# Substitutions in an antibody Fv against a cyanobacterial Rubisco small subunit

An arginine on a target loop, surrounded by residues from both antibody chains, is the most distinctive feature of this site. The target is the ribulose bisphosphate carboxylase small subunit from Cyanophyceae, possibly a single domain of it. The structures and binding effects described here, however plausible, are predictions and not measurements.

Target sequence: MNGSLTIAWIREVLSQKFYIGVEQADTRRFRANSWSDCGVIRATQEEEAIAAVAQLLQRYPHQYVRLFSINPGTRQRGSGLVIQQPDVL

Starting Fv: VH: EVQLVESGGGLVQPKGSLKLSCAASGFTFGDYEMNWVRQAPGKGLEWVARIRPKSKNYATYYADSVKDRFTISRDDSQSMLYLQMNNLKTEDTAMYYCVRDEETLTARGSIYLIVYWGQGTLVTVSA VL: DIQMTQSTSSLSASLGDRVTISCRASQDIRSKLNWYQQKPDGTVKVLIYYANNLDSGVPSRFSGSGSGTDYSLTISNLEQEDIATYFCQQAYKNYWTFGGGTKLEIK

The predicted pose of the binder on its target:
Amino acid sequence: MNGSLTIAWIREVLSQKFYIGVEQADTRRFRANSWSDCGVIRATQEEEAIAAVAQLLQRYPHQYVRLFSINPGTRQRGSGLVIQQPDVL
Amino acid sequence: EVQLVESGGGLVQPKGSLKLSCAASGFTFGDYEMNWVRQAPGKGLEWVARIRPKSKNYATYYADSVKDRFTISRDDSQSMLYLQMNNLKTEDTAMYYCVRDEETLTARGSIYLIVYWGQGTLVTVSA
Amino acid sequence: DIQMTQSTSSLSASLGDRVTISCRASQDIRSKLNWYQQKPDGTVKVLIYYANNLDSGVPSRFSGSGSGTDYSLTISNLEQEDIATYFCQQAYKNYWTFGGGTKLEIK
């Protein structure tokens, strides 16, 4: 995980009062652009959101993990950030 | 935009049957658990039934009050949720809501949370 | 099935008051409890999830506490907009159970 890029992204999303959606994919699904929903982070505090992401990464240690913003008013999702890639081996 | 639109409510006699439908749009329907929740006039919310996605083998769950009389089902290709209601009783009179729950992630783990509600369809069971 | 009991079905309080709404589970639900607000027009929204996490956009005068079988929702500094019915809901199993609801009125 690129911690400083991820933290900056989370900070920006929370400043907009958006939620954080989470998706994961194994290598086969990633190559097929086929992501599975992992849930939503609704935290309003940066520390809480970072802790939730850290727990999620432990749950999917060998997957691609992508975050994306969710505008709760319009319900539209924004562009995402891949924050984890599986090890090559 | 997530939209859930119920239909199929109406007036029915006791011991009768009725099938409710819910048309879903604005999300990948097949990825989500779907539920029916009802509210009798002047009363509280009562969860009725839940069906999980294909990834969880379409597992189903029912409130004790409706078990063996109601059947929840889904058609992922058409983004439709259904509730078949048999052997209806006057206490089944309620507004029936199609609802989507979703997994919410926290530092302690995850929890499912009912976030999206349809506008409801009224079922009246009266002699 | 897990039963959820809100022993107070209706509550009357004054503006500015602090009120506490109780919810008891028939077994340990490991803090997997949510609180919902239903406004008089019938619309329902999340207030608190996982016993004590405030959902985004919910005023900080709302708070949740409890663990095991005993949970509570506290509303401090009551405002007119808080007229609503409040429901707890267990999310510990793969089925859900609501409490009976507590209707709050401002006198």

Binder residues are marked HC (heavy chain) or LC (light chain) and numbered sequentially along each chain, not by an antibody scheme. Unmarked residues belong to the target. The loop arginine is Arg42, which follows a strand containing Val40, near a helix carrying Glu48, Gln55, Leu56 and Arg59. Each trial modifies the working design, the best so far, and is compared with it.

## Trial 1: HC L105F and G109K

Both substitutions lie in CDR-H3. HC Leu105 packs against Val22, Gly39, Val40, Ile41 and Leu56, while HC Gly109 grazes Gln55. The variant ranks better and becomes the working design.

HC Phe105 keeps the backbone hydrogen bond to Val40, adds one to Arg42, and packs on Ile41, Gln55, Leu56 and Arg59. HC Lys109 still only grazes Gln55. The ring may fill the space between strand and helix more fully, although this trial cannot separate the two changes.

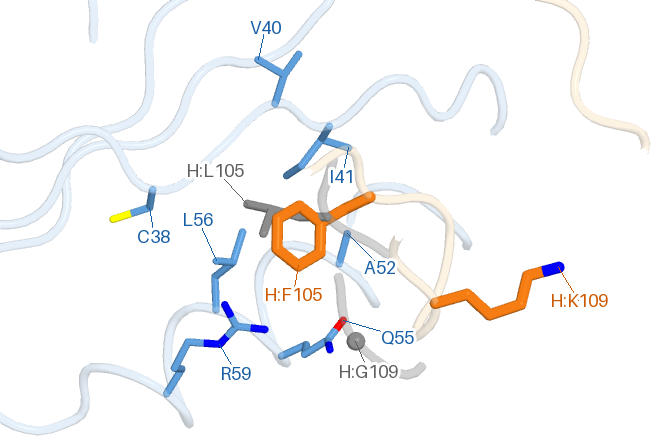
HC L105F and G109K near Val40, Gln55, Leu56 and Arg59, with old side chains gray, new ones orange and target residues blue. The close-ups each come from a single predicted structure, whose polar contacts are dashed; the text counts only contacts that most of the models share.

## Trial 2: HC T104L and LC D55Q

HC Thr104 packs on Arg42 and hydrogen-bonds to it. LC Asp55, in CDR-L2, forms a salt bridge with the same arginine and a hydrogen bond with Tyr19. The variant is far inferior by the score and is discarded.

No reliable pose emerges. Removing a hydroxyl and a negative charge together plausibly leaves Arg42 short of polar partners.

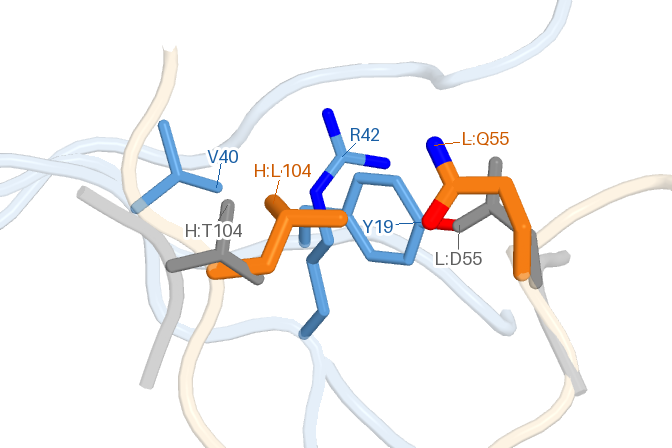
HC T104L and LC D55Q overlaid on the earlier pose, beside Tyr19, Val40 and Arg42.

## Trial 3: HC E103D

HC Glu103 pairs its backbone with Val40 and its carboxylate with Arg59. With aspartate here, the design ranks far worse.

The backbone bond survives, but the salt bridge disappears, presumably because aspartate is one methylene shorter. That loss alone may not account for so large a drop.

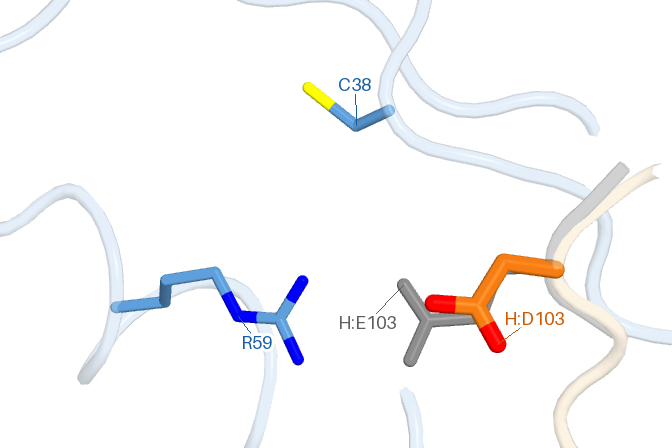
HC E103D near Cys38 and Arg59.

## Trial 4: HC D31N, R108T and Y116P

HC Asp31 rests on Ser36 and hydrogen-bonds to the backbone of Asp37, despite their like charges. HC Arg108 skims the helix, and HC Tyr116 packs on Arg75. Together the substitutions rank far worse.

The complex cannot be modelled with confidence. Proline might distort the base of CDR-H3, but any of the three could be responsible.

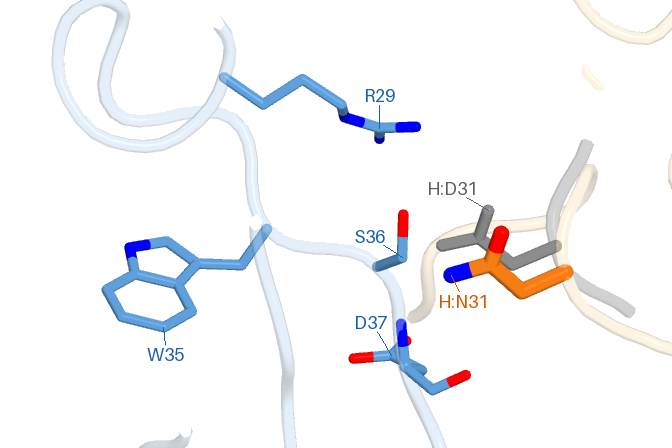
HC D31N superimposed on the earlier pose, near Trp35, Ser36 and Asp37.

## Trial 5: HC E102L and LC S56K

HC Glu102 lies against Val40 and forms another salt bridge to Arg42. LC Ser56 packs on Tyr19 and Pro72, with a backbone hydrogen bond to the tyrosine. By the score, the variant is greatly inferior.

Its placement is uncertain. Losing an acid and adding a base probably suits this arginine-bearing surface poorly.

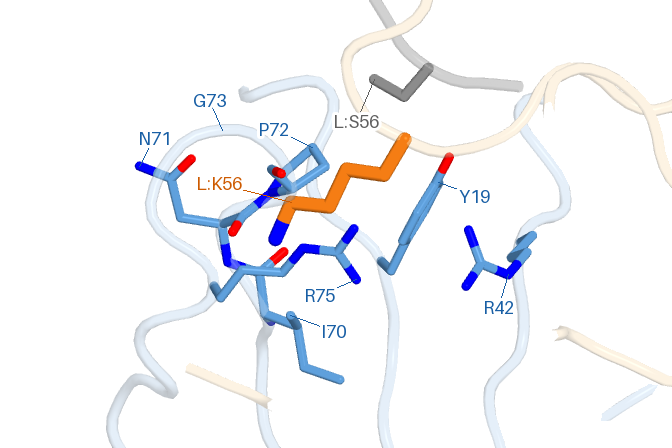
LC S56K laid onto the earlier pose, near Tyr19, Arg42, Pro72 and Arg75.

## Trial 6: HC D31Y, T106A and A107K

HC Asp31 contacts Ser36 and Asp37, HC Thr106 packs on Ala43, and HC Ala107 makes backbone hydrogen bonds with Glu48 and Ala52. This combination ranks much worse.

HC Tyr31 hydrogen-bonds to Arg29 and Ser34 and packs on Trp35 and Ser36. However, HC Ala106 has no stable contact, and HC Lys107 packs on Glu48 without the backbone bonds. The losses in CDR-H3 may outweigh the tyrosine's new contacts.

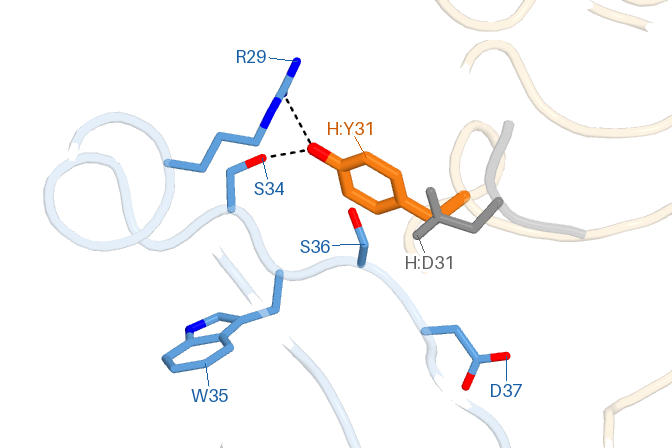
HC D31Y among Arg29, Ser34, Trp35, Ser36 and Asp37.

## Trial 7: HC E103K and A107S, LC W96F

HC Glu103 bridges to Arg59, HC Ala107 bonds to Glu48 and Ala52, and LC Trp96 has no consistent target contact. The variant is inferior by the score.

HC Lys103 places a positive charge near Arg59, HC Ser107 keeps only the Ala52 backbone bond, and LC Phe96 makes no steady contact. HC Phe105 shifts from Gln55 and Arg59 toward Gly39. Repulsion may contribute, though no substitution is isolated.

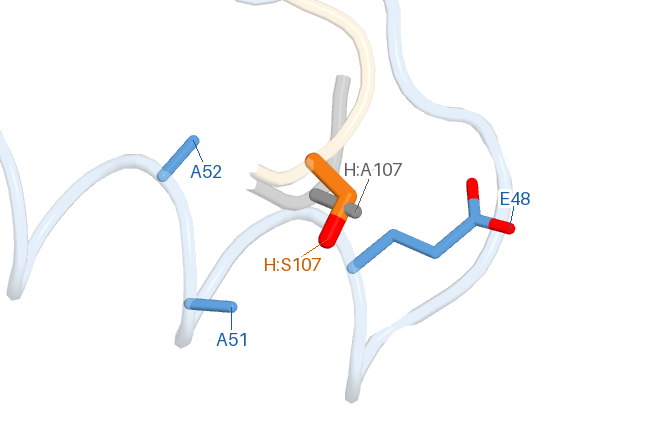
HC A107S beside Glu48, Ala51 and Ala52.

## Trial 8: HC E103Y and T106H, LC D55Y

The original residues supply salt bridges to Arg59 (HC Glu103) and Arg42 (LC Asp55), and packing on Ala43 (HC Thr106). The resulting design ranks far worse.

No dependable pose is found. Lost charge pairing and crowding by the rings are both possible causes.

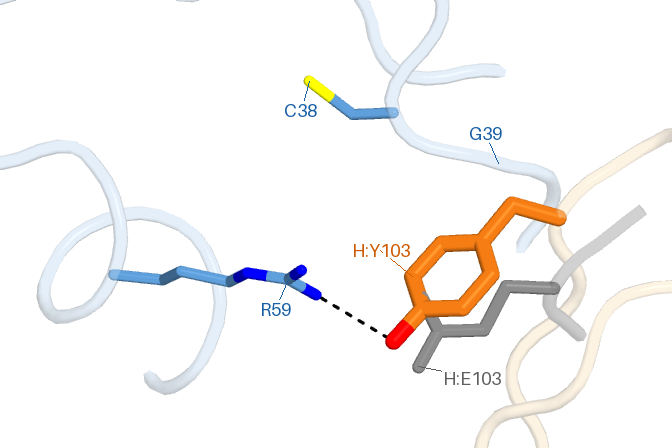
HC E103Y near Cys38, Gly39 and Arg59.

## Trial 9: HC Y32H

HC Tyr32, in CDR-H1, packs on Asp37 and hydrogen-bonds to it. Histidine proves superior by the score and is carried forward.

HC His32 makes the same contacts, so these do not explain the gain. The smaller imidazole may meet the carboxylate at a more favorable angle.

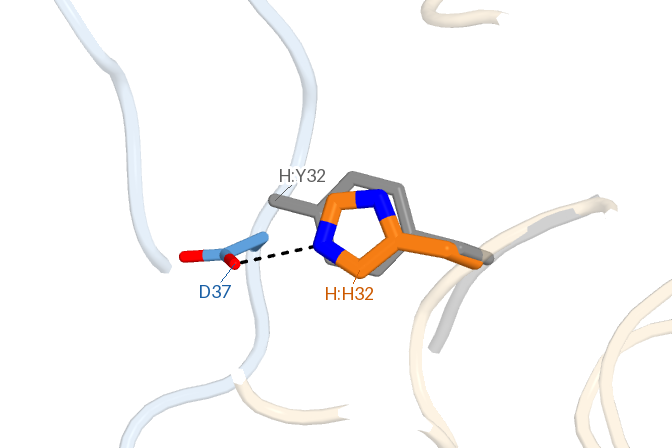
HC Y32H beside Asp37.

## Trial 10: HC E103K

This substitution alone reverses the charge of HC Glu103, the partner of Arg59. The design ranks worse.

The backbone bond to Val40 persists, but like charges replace the salt bridge. As in trial 7, HC Phe105 leaves Gln55 and Arg59, and HC Thr106 leaves Ala43, suggesting that lysine unsettles the neighboring loop in this background.

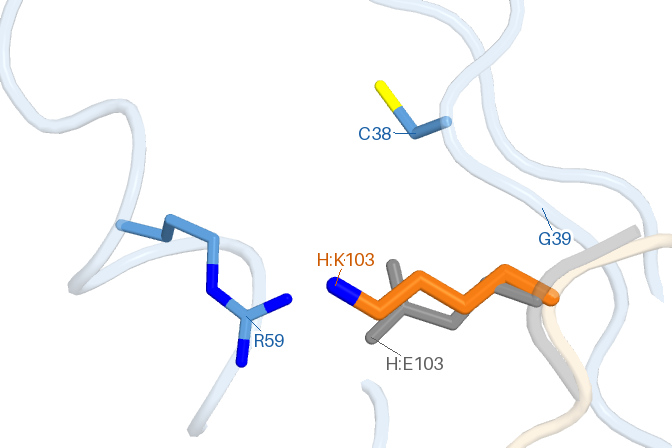
HC E103K near Cys38, Gly39 and Arg59.

## Trial 11: HC T104L

HC Thr104, which packs on Arg42, is now replaced on its own. The variant is far inferior by the score.

HC Leu104 still touches Arg42, while HC Phe105 loses Ile41 and Gln55 and HC Thr106 loses Ala43. A larger side chain without a hydroxyl probably fits poorly beside the arginine, which could also account for trial 2.

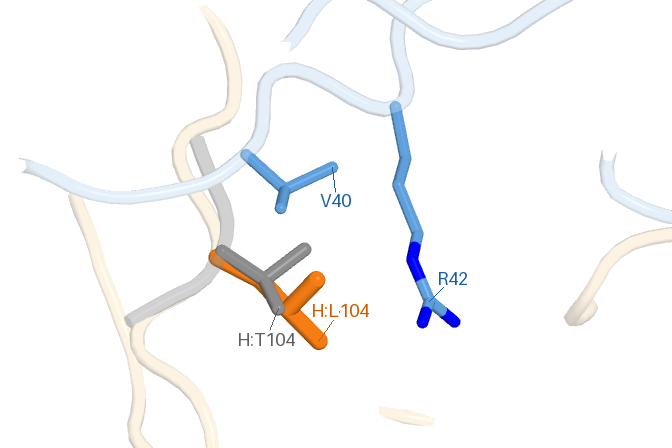
HC T104L beside Val40 and Arg42.

## Trial 12: HC K109G

HC Lys109, only lightly in contact with Gln55, reverts to glycine. The reversion ranks better and enters the working design.

Glycine also just brushes Gln55, but the loop rearranges. HC Thr104 gains packing on Val40 and a hydrogen bond to Arg42. HC Phe105 gains Gly39 while losing Ile41, Gln55 and its Arg42 backbone bond. Glycine's flexibility may help, and the gain in trial 1 now seems attributable to phenylalanine.

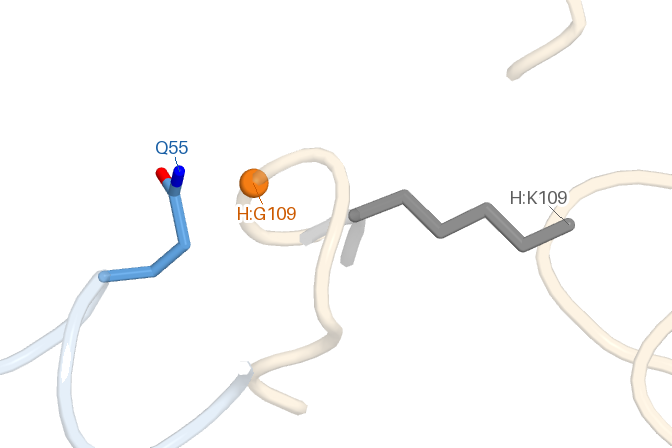
HC K109G near Gln55.

## Trial 13: HC A107S

HC Ala107 now makes a backbone hydrogen bond to Gln55. Serine leaves the ranking essentially unchanged and is not adopted.

HC Ser107 only skims Ala51, Ala52 and Gln55, so the lost bond appears to matter little.

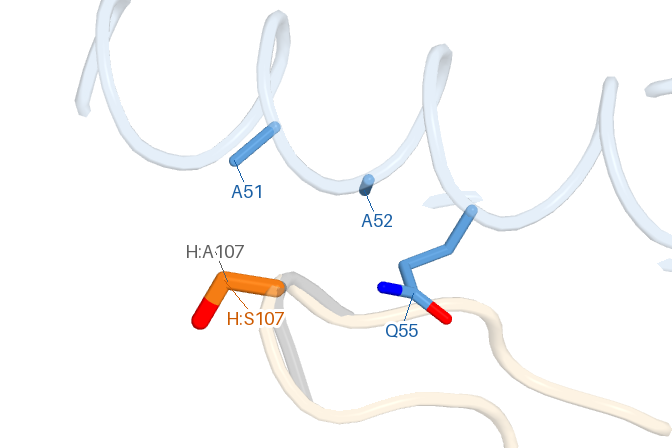
HC A107S near Ala51, Ala52 and Gln55.

## Trial 14: HC E103K and A107S

These substitutions replace HC Glu103, paired with Arg59, and HC Ala107, bonded to Gln55. The variant is about level by the score, and the working design stands.

HC Lys103 again faces Arg59, but HC Ser107 packs on Ala51 and HC Phe105 gains Cys38 and Tyr60. This packing may offset the repulsion, so the salt bridge seems dispensable in some settings.

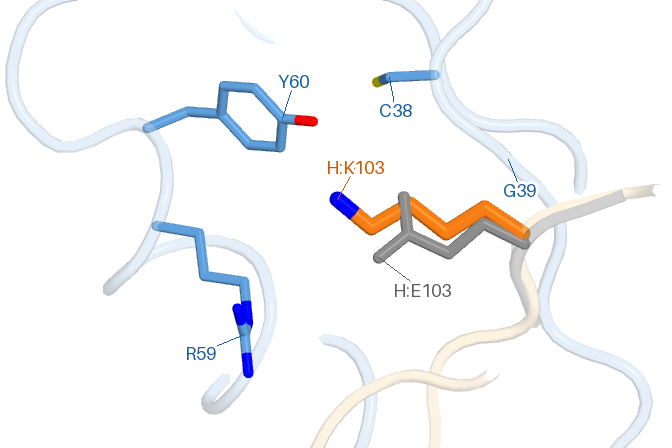
HC E103K near Cys38, Gly39, Arg59 and Tyr60.

## Trial 15: HC F105W and A107S, LC N53F

HC Phe105 packs on Val22, Gly39 and Leu56, HC Ala107 bonds to Gln55, and LC Asn53 has no lasting contact. The variant is superior by the score, and all three substitutions are retained.

HC Trp105 keeps the Val40 backbone bond, packs on Gly39, Gln55, Leu56 and Arg59, and hydrogen-bonds to the Cys38 backbone, presumably through its indole NH. HC Ser107 hydrogen-bonds to Glu48 and Gln55, and LC Phe53 packs on Glu48, though HC Thr104 loses its hydrogen bond to Arg42. Broader coverage of the helix may explain the gain, which cannot be assigned to one substitution.

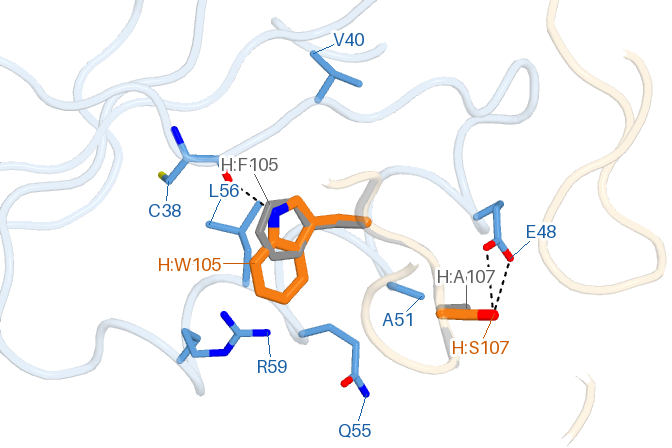
HC F105W and A107S among Cys38, Val40, Glu48, Gln55, Leu56 and Arg59.

## Trial 16: HC T28I

HC Thr28, in CDR-H1, has no steady contact with the target. The variant ranks about the same and is not kept.

Isoleucine makes no steady contact either, consistent with a position outside the interface.

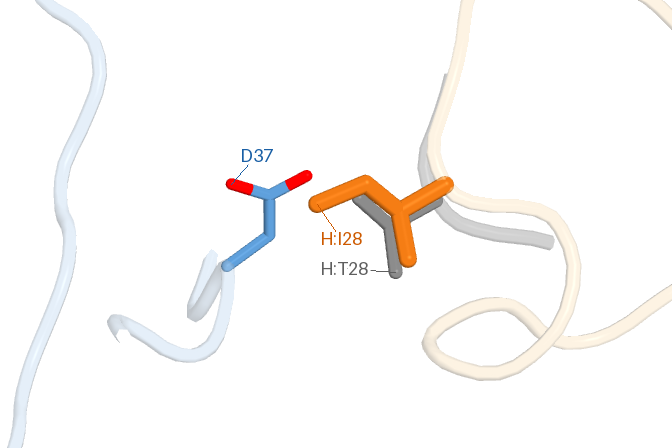
HC T28I with Asp37 shown.

## The final design and what the target favors

The best design is that of trial 15, carrying HC Y32H, L105W and A107S with LC N53F. It ranks far better than the start, and its interface is predicted with confidence.

Final Fv: VH: EVQLVESGGGLVQPKGSLKLSCAASGFTFGDHEMNWVRQAPGKGLEWVARIRPKSKNYATYYADSVKDRFTISRDDSQSMLYLQMNNLKTEDTAMYYCVRDEETWTSRGSIYLIVYWGQGTLVTVSA VL: DIQMTQSTSSLSASLGDRVTISCRASQDIRSKLNWYQQKPDGTVKVLIYYANFLDSGVPSRFSGSGSGTDYSLTISNLEQEDIATYFCQQAYKNYWTFGGGTKLEIK

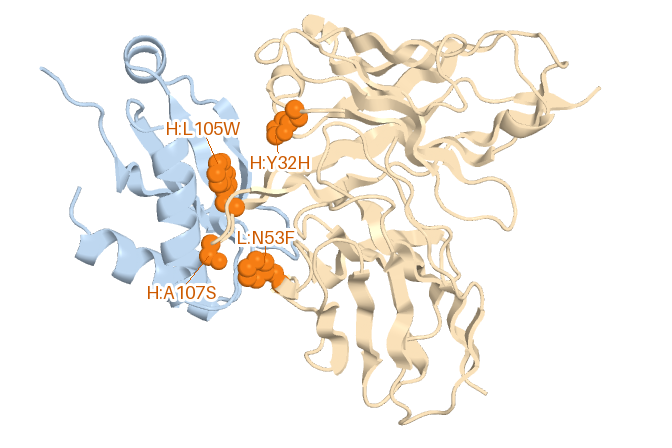
The final complex, with the target pale blue, the binder pale orange and side chains that differ from the start as orange spheres.

The predictions favor a CDR-H3 that pairs its backbone with Val40 through HC positions 103 and 105, with a large aromatic at HC 105 between strand and helix. Around Arg42, they favor threonine at HC 104 and acids at HC 102 and LC 55, although those acids are only ever replaced alongside other changes. Glutamate is the safest choice at HC 103, opposite Arg59. Histidine at HC 32 suits Asp37, glycine is preferred to lysine at HC 109, and alanine or serine fits HC 107. Phenylalanine at LC 53 is supported only in combination.

The clearest choices to avoid are leucine at HC 104 and aspartate at HC 103. Lysine at HC 103 is at best neutral, and every variant that removes an acidic partner of Arg42 ranks far worse.